Scientist: Which surface of the ribonuclease VapC9 does this minibinder cover? Here are the sequences.

Target: MTYAILDTNFILSCIRKKIDFFNDIKMMGLKIIIPIQVLDEVRRLSMTAKGKFKDEARLALSLMEKNEFKRVDLYMKNVDNGIVKIAEDNRSYIVATLDREIKNKIKNRKLVIRGEKELEIV

Starting binder: MLEEFKKIFSAAVRAYQKAEENGDNELADALYDLIAAIMAWGMRRGIIRSETEAFEKLDEEERAEQ

Predicted starting complex, target first:
């Protein structure tokens, strides 16, 4: 029905803050889209990052294997530009991002992290 | 076939890490595609159940080497 499209930093920040974003977004009545390019970034981080950042990326992969979401191809290597374009083409998508540049470029509603553990549509 | 998978997967990941460290983007991209194919093969053949399992086995080997 209504979709939230997630960027990489949103996913990793949720994991760092121990936010169950798959469940929380579902409870908001939203379905999840994760771009293929975002999946690629998480997988690359799981191989190159060190310490806790590696652990966070590995947990993100594990959660994606256990949860349902829709995949889309942005057809762009630059994830930020791809998210802006798909958001412009789909005004009903809620965009889950922490990036101020992305937020400023789109008119879509945004899904943000409030405080330590809460997600909010703004 | 699991031991062969682990050797191939480990070598590909190590090469990928080196390519990224060196800024060799063309090689890193090719190795990334290779790693994805290796994991897809492992899952299709029932050698691993998931990408997470492949990374768990890699981590086990790295601990054993220390």
């Amino acid at each position: 029905m209504t979709y939230a499209i997630l960027d990489t930093n949103f996913i990793l920040s949720c994991i760092r803050k121990k936010i169950d974003f798959f469940n929380d977004i579902k409870m908001m009545g939203l379905k999840i889209i994760i771009p293929i390019q975002v999946l690629d970034e998480v997988r690359r981080l799981s191989m190159t990052a060190k310490g806790k950042f590696k652990d966070e990326a590995r947990l993100a992969l594990s959660l994606m294997e256990k949860n349902e979401f829709k995949r889309v191809d942005l057809y762009m290597k630059n994830v930020d530009n791809g998210i802006v374009k798909i958001a412009e083409d789909n005004r009903s998508y809620i965009v889950a991002t922490l990036d101020r540049e992305i937020k400023n470029k789109i008119k879509n509603r945004k899904l943000v992290i409030r405080g330590e553990k809460e997600l909010e549509i703004v | 076939m699991l031991e062969e998978f682990k050797k191939i997967f480990s070598a590909a990941v190590r090469a990928y890490q080196k390519a990224e460290e060196n800024g060799d983007n063309e090689l890193a991209d090719a190795l990334y595609d290779l790693i994805a194919a290796i994991m897809a093969w492992g899952m299709r053949r029932g050698i691993i159940r998931s990408e997470t399992e492949a990374f768990e086995k890699l981590d086990e080997e790295e601990r054993a080497e220390q």

Colleague: A mostly helical patch, where the target's M47 lies among charged residues, including D40, R43, R44, R58 and E65. All structures and binding outcomes here are computer predictions, not measurements.

Scientist: Taking the starting binder as our template, do the substitutions V13L, E51D and F55Y push predicted affinity up or down?

Colleague: Far down. L13 still touches target M47, and D51 keeps the salt bridge to target R43. Y55 hydrogen-bonds to target S46 but gives up phenylalanine's packing against M47 and L61, possibly a poor trade.

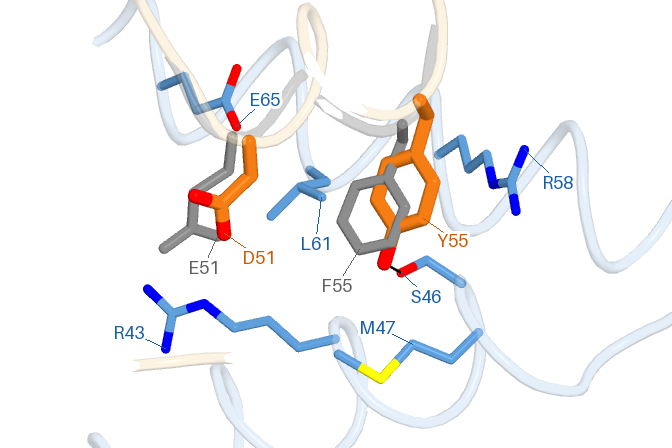
F55Y and E51D near target R43, M47 and R58, with old side chains gray, new ones orange and target residues blue. Here and below, any dashes link polar atoms that lie close in one sampled model; the discussion ignores those that don't recur across predictions.

Scientist: Would Y32H, E51Y and F55W count as affinity-maturing?

Colleague: No, predicted affinity erodes sharply, and the mutant has no reliable placement. In the template, binder Y32 hydrogen-bonds to target D40 and R43. Histidine is shorter, while the other substitutions add bulk and remove a charge.

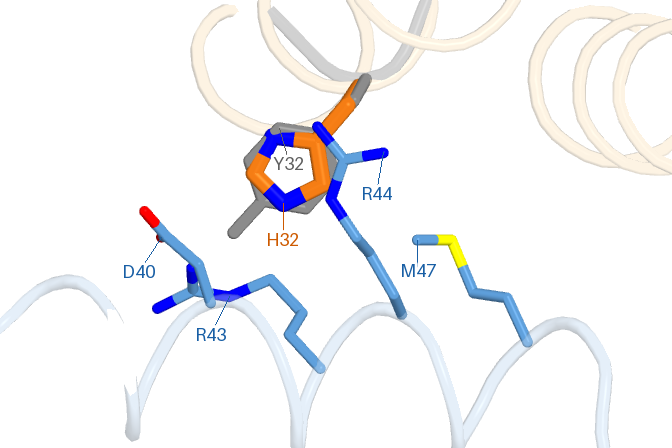
Y32H, overlaid on the template's pose, near target D40, R43, R44 and M47.

Scientist: Could S50D, E51L and L58Y boost binding?

Colleague: No, they likely reduce it greatly, leaving the pose uncertain. Binder L58 only grazes the target to begin with. Leucine at 51 cannot pair with target R43, and aspartate at 50 may repel target E65.

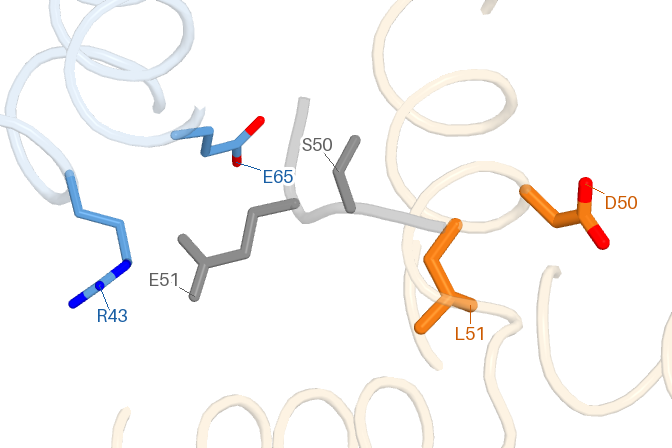
E51L and S50D, overlaid on the template's pose, near target R43 and E65.

Scientist: Does the Q17F, E51Y, F55Y mutant bind less or more tightly than the template?

Colleague: Much less tightly, by prediction, with no dependable pose. Phenylalanine cannot make binder Q17's hydrogen bond to the backbone of target M47, and tyrosine lacks binder E51's charge.

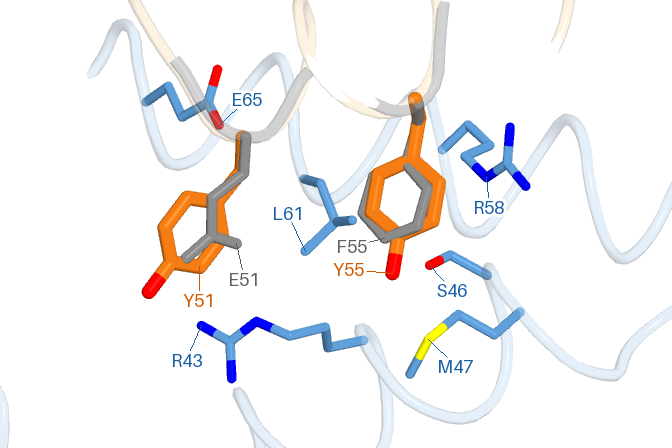
F55Y and E51Y, overlaid on the template's pose, near target R43, M47 and E65.

Scientist: Which direction does binding move with Q17L, Y32H and T52S?

Colleague: Upward in the model, so this becomes the template. On the first helix, L17 trades a hydrogen bond for packing against target M47 and T48, which plausibly suits methionine's greasy side chain. H32 keeps the hydrogen bond to target R43, though not to D40, and S52 keeps both to target E65. Their separate contributions are unknown.

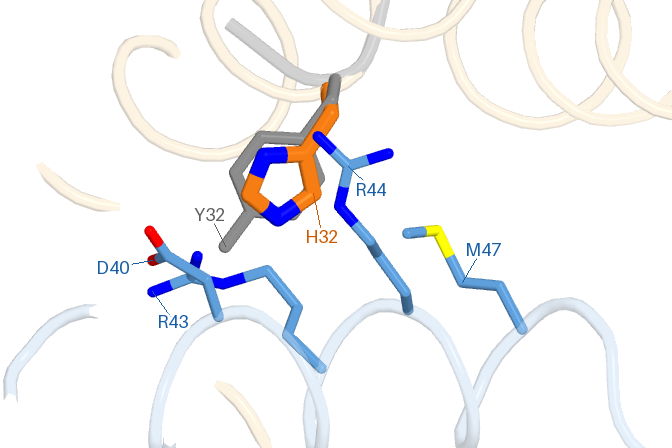
Y32H near target D40, R43, R44 and M47.

Scientist: V13I, H32Q and F55V: keep or toss?

Colleague: Toss; predicted binding worsens greatly, and no convincing pose emerges. Binder V13 and F55 both rest against target M47. Valine at 55 may be too short to reach it, and glutamine at 32 lacks the ring that lies against target R43 and R44.

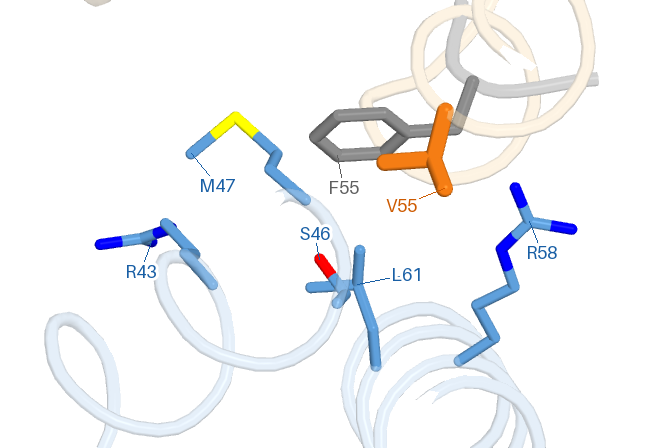
F55V near target M47, R58 and L61.

Scientist: Do E51N, F55T and D59N push affinity up or down?

Colleague: Steeply down in the prediction, with placement uncertain. The amides remove the third helix's charges facing target R43 and R58, and threonine offers much less nonpolar surface than phenylalanine.

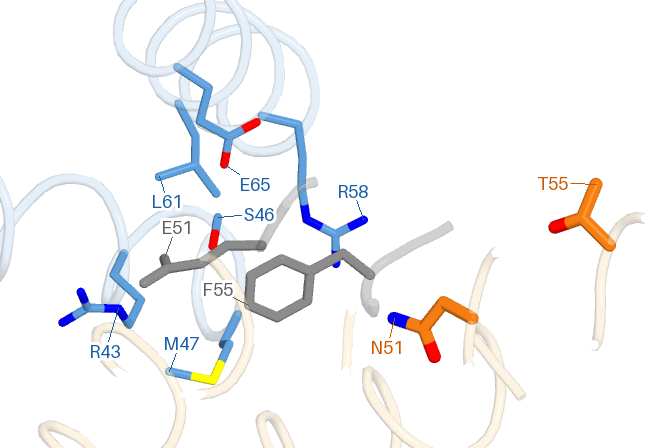
F55T and E51N, overlaid on the template's pose, near target R43, M47 and R58.

Scientist: Would L17R, D29S and E51Q mature affinity?

Colleague: No, computed affinity falls heavily, without a trustworthy pose. Two acids that pair with target R44 and R43 disappear, and an arginine arrives beside target M47. That probably suits this arginine-rich surface badly.

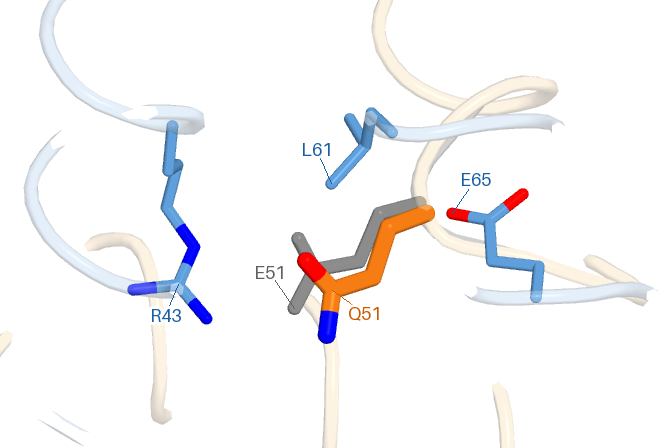
E51Q, overlaid on the template's pose, near target R43, L61 and E65.

Scientist: Could L17Y, E51D and F55M strengthen binding?

Colleague: No, a large drop is expected, and the binder finds no clear position. Aspartate keeps the charge at 51 but shortens its reach, while both other substitutions reshape the packing around target M47. Any could be responsible.

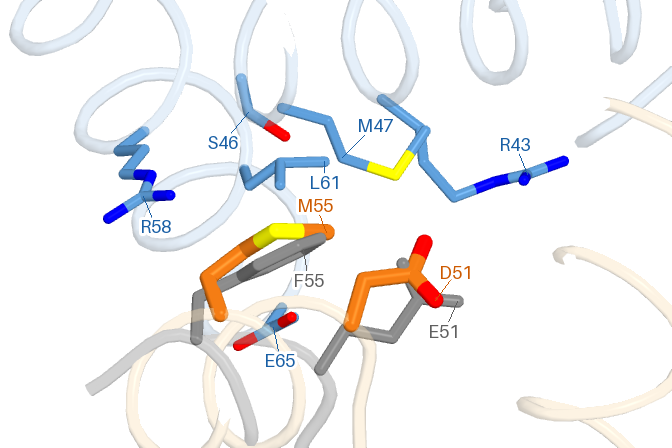
F55M and E51D near target R43, M47 and R58.

Scientist: Is the K18A, A36K, F55L mutant a weaker or tighter binder than the template?

Colleague: Tighter, as modelled, and it becomes the template. On the second helix, A36 only brushes target R43, whereas K36 lies along it and forms a salt bridge with target D40, perhaps outweighing the like charges. L55 keeps target M47 and R58 but loses L61, which binder S52 now touches. Binder D59 gains a bridge to target K54. Position 18 makes no lasting contact either way.

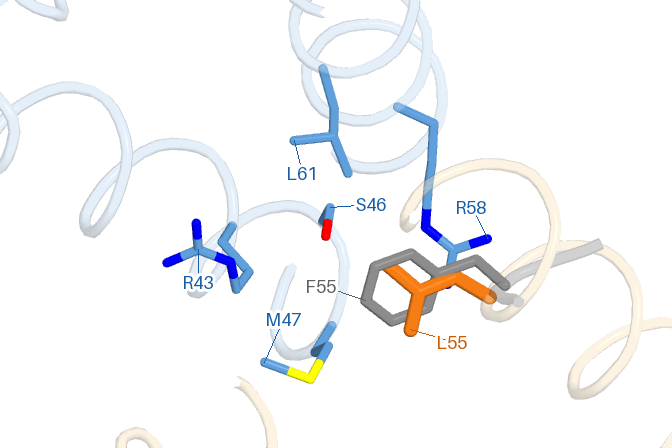
F55L near target M47, R58 and L61.

Scientist: Where does binding go with L17M, K36R and E51S?

Colleague: Far downward in the prediction, with no settled pose. Serine cannot replace binder E51's bridge to target R43, and losing that acid might leave the positive charge at binder 36 less well balanced.

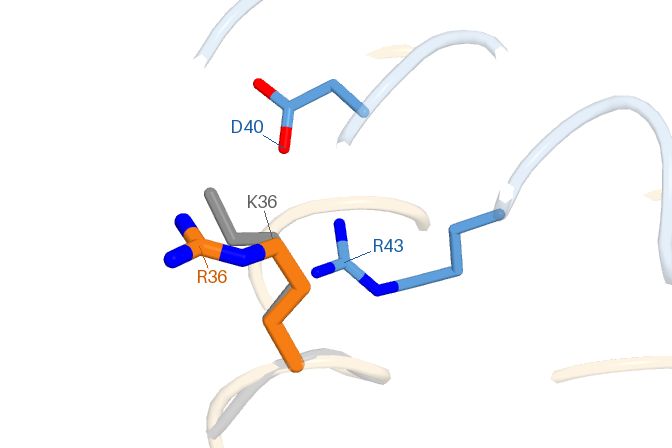
K36R, overlaid on the template's pose, near target D40 and R43.

Scientist: Keep or toss S50D, E51R and D59M?

Colleague: Toss; modelled binding is much worse and the pose unreliable. Binder S50, in a loop, hydrogen-bonds to target E65. The mutant would set acid against acid there and arginine against target R43, while forfeiting the bridges to target K54 and R58.

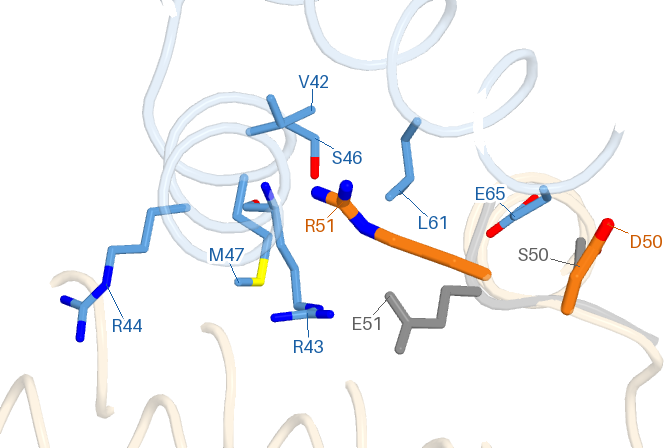
E51R and S50D, overlaid on the template's pose, near target R43 and E65.

Scientist: Do I35L, L55I and E56P raise or lower affinity?

Colleague: They lower predicted affinity greatly, leaving no credible pose. The first two alter side-chain branching against target M47. Proline removes binder E56's bridge to target R58 and may disrupt the third helix.

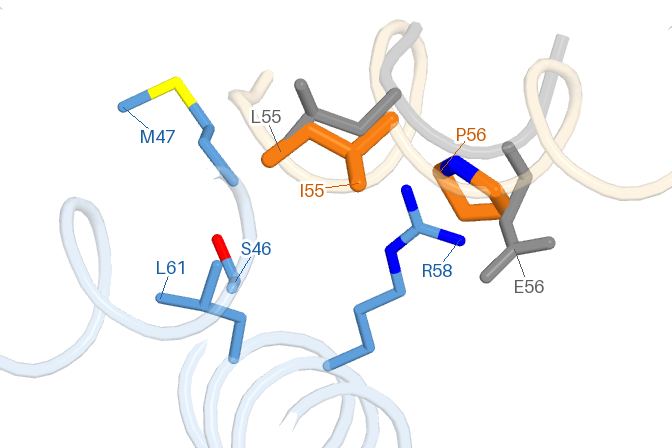
L55I and E56P near target M47, R58 and L61.

Scientist: Are V13F, K36R and K57L affinity-maturing?

Colleague: No, predicted affinity declines. R36 stays beside target R43 but loses the bridge to D40, apparently keeping the repulsion without the compensation. F13 still touches target M47, while binder L17 no longer does. Position 57 has no stable contact before or after.

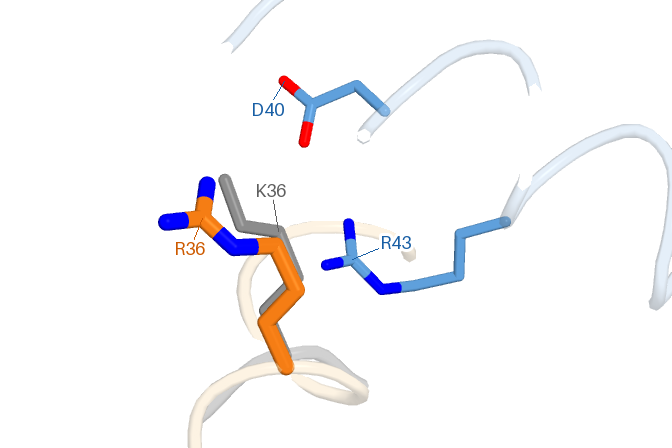
K36R near target D40 and R43.

Scientist: Might H32Y, S50Y and D59Y boost binding?

Colleague: No, they likely weaken it severely. Y32 regains its hydrogen bond to target D40 and its contact with M47. However, Y50 and Y59 offer only packing in place of a hydrogen bond to target E65 and bridges to K54 and R58, which may explain the loss.

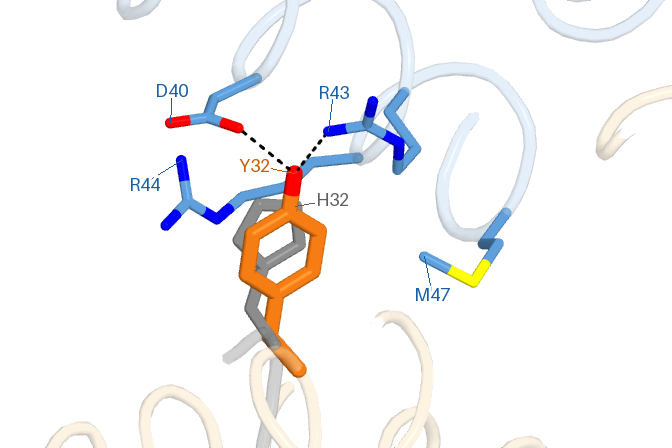
H32Y near target D40, R43, R44 and M47.

Scientist: Does the E20M, D29M, L55D mutant bind less or more tightly?

Colleague: Far less tightly, the model suggests, and it cannot be placed with confidence. The methionines remove both acids paired with target R44, one of which also reaches K77. Aspartate puts a charge where leucine meets target M47.

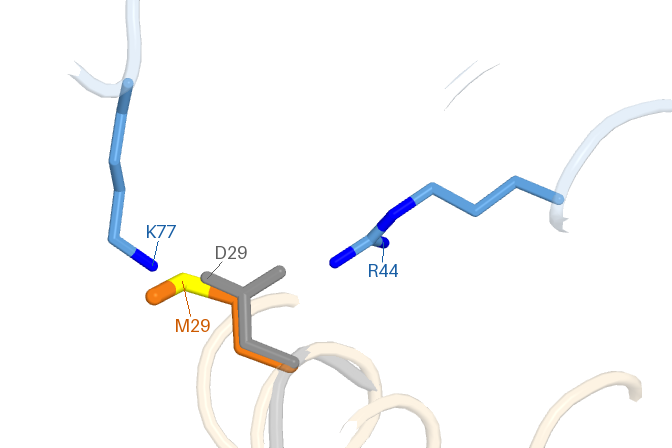
D29M, overlaid on the template's pose, near target R44 and K77.

Scientist: Which way does binding move with Y16F, L17V and H32N?

Colleague: Downward, by prediction. F16 keeps tyrosine's packing and adds target R44, but V17 scarcely reaches target M47 and T48, and N32 loses target D40 and R43. The smaller side chains probably leave gaps.

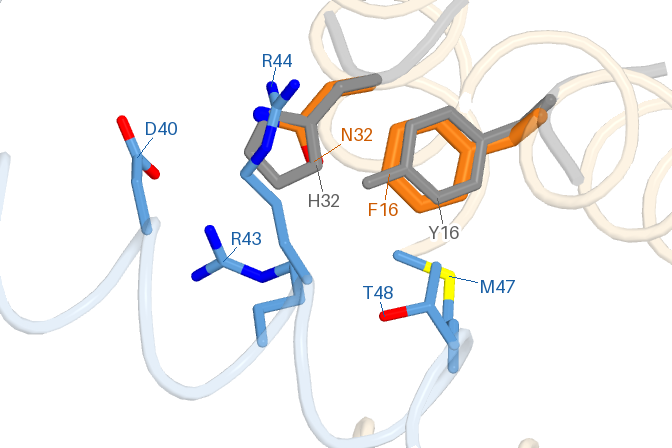
H32N and Y16F near target D40, R43, R44, M47 and T48.

Scientist: L17M, S50K and E56M: keep or toss?

Colleague: Toss; computed binding worsens greatly, and the binder shifts. Its K50 pairs with target D80, away from E65. M17 leaves target M47, and M56 swaps the bridge to target R58 for packing on R44 and L45. The new contacts do not appear to compensate.

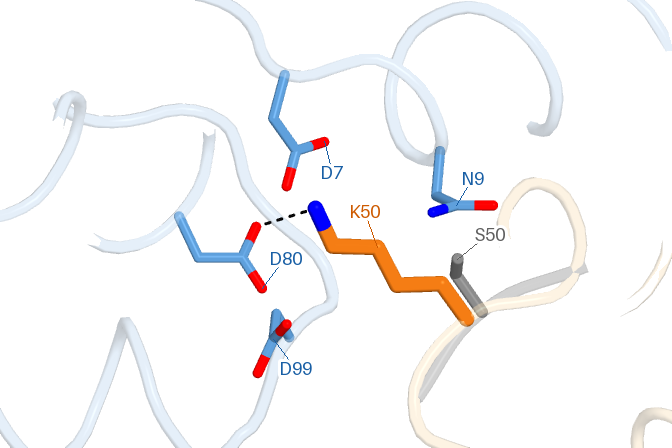
S50K near target D7, N9, D80 and D99, with the template overlaid on the new pose.

Scientist: Do E51Y, L55W and E56I send affinity up or down?

Colleague: Down in the model, with a different pose. The bridges from binder 51 and 56 to target R43 and R58 vanish. Y51's backbone hydrogen-bonds to target E41, and W55 moves from target M47 to T48, A49, K50 and F53.

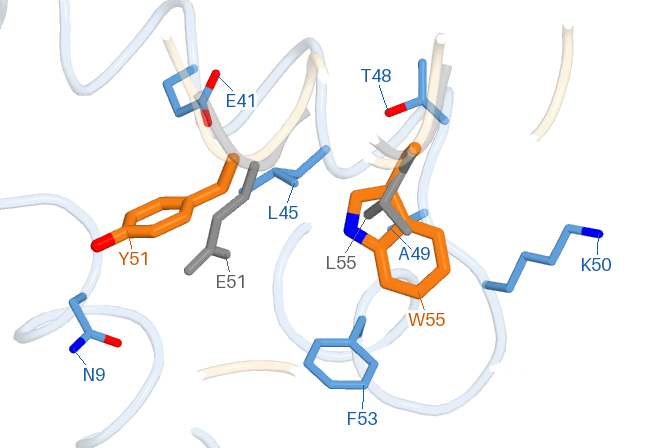
L55W and E51Y near target E41, T48 and F53, with the template overlaid on the new pose.

Scientist: So which design comes out best?

Colleague: The template carrying Q17L, K18A, Y32H, A36K, T52S and F55L. It has a confidently modelled interface and better predicted binding than the starting binder.

Final binder: MLEEFKKIFSAAVRAYLAAEENGDNELADALHDLIKAIMAWGMRRGIIRSESEALEKLDEEERAEQ

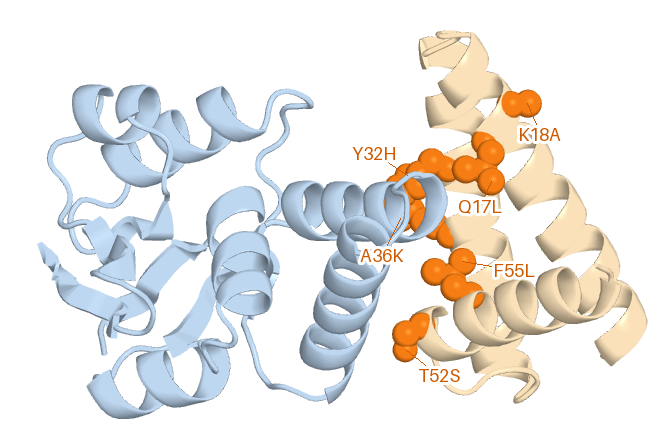
The final complex, with target pale blue, binder pale orange and substituted side chains as orange spheres.

Scientist: What does this target want from a binder?

Colleague: The predictions favor nonpolar packing around target M47, supplied by binder V13, Y16, L17, I35 and L55, with matched charges nearby. Binder acids at 20 and 29 meet target R44, E51 meets R43, and those at 56 and 59 meet R58. Binder H32 and K36 cover target D40 and R43, while serines at 50 and 52 hydrogen-bond to target E65.

Substitutions always come in groups, so individual preferences are inferences. Still, every mutant that replaces binder E51 is predicted to bind worse, even with aspartate. The predictions also disfavor removing the other acids, arginine at 36, aspartate or bulky residues at 50, and small or polar residues at 55.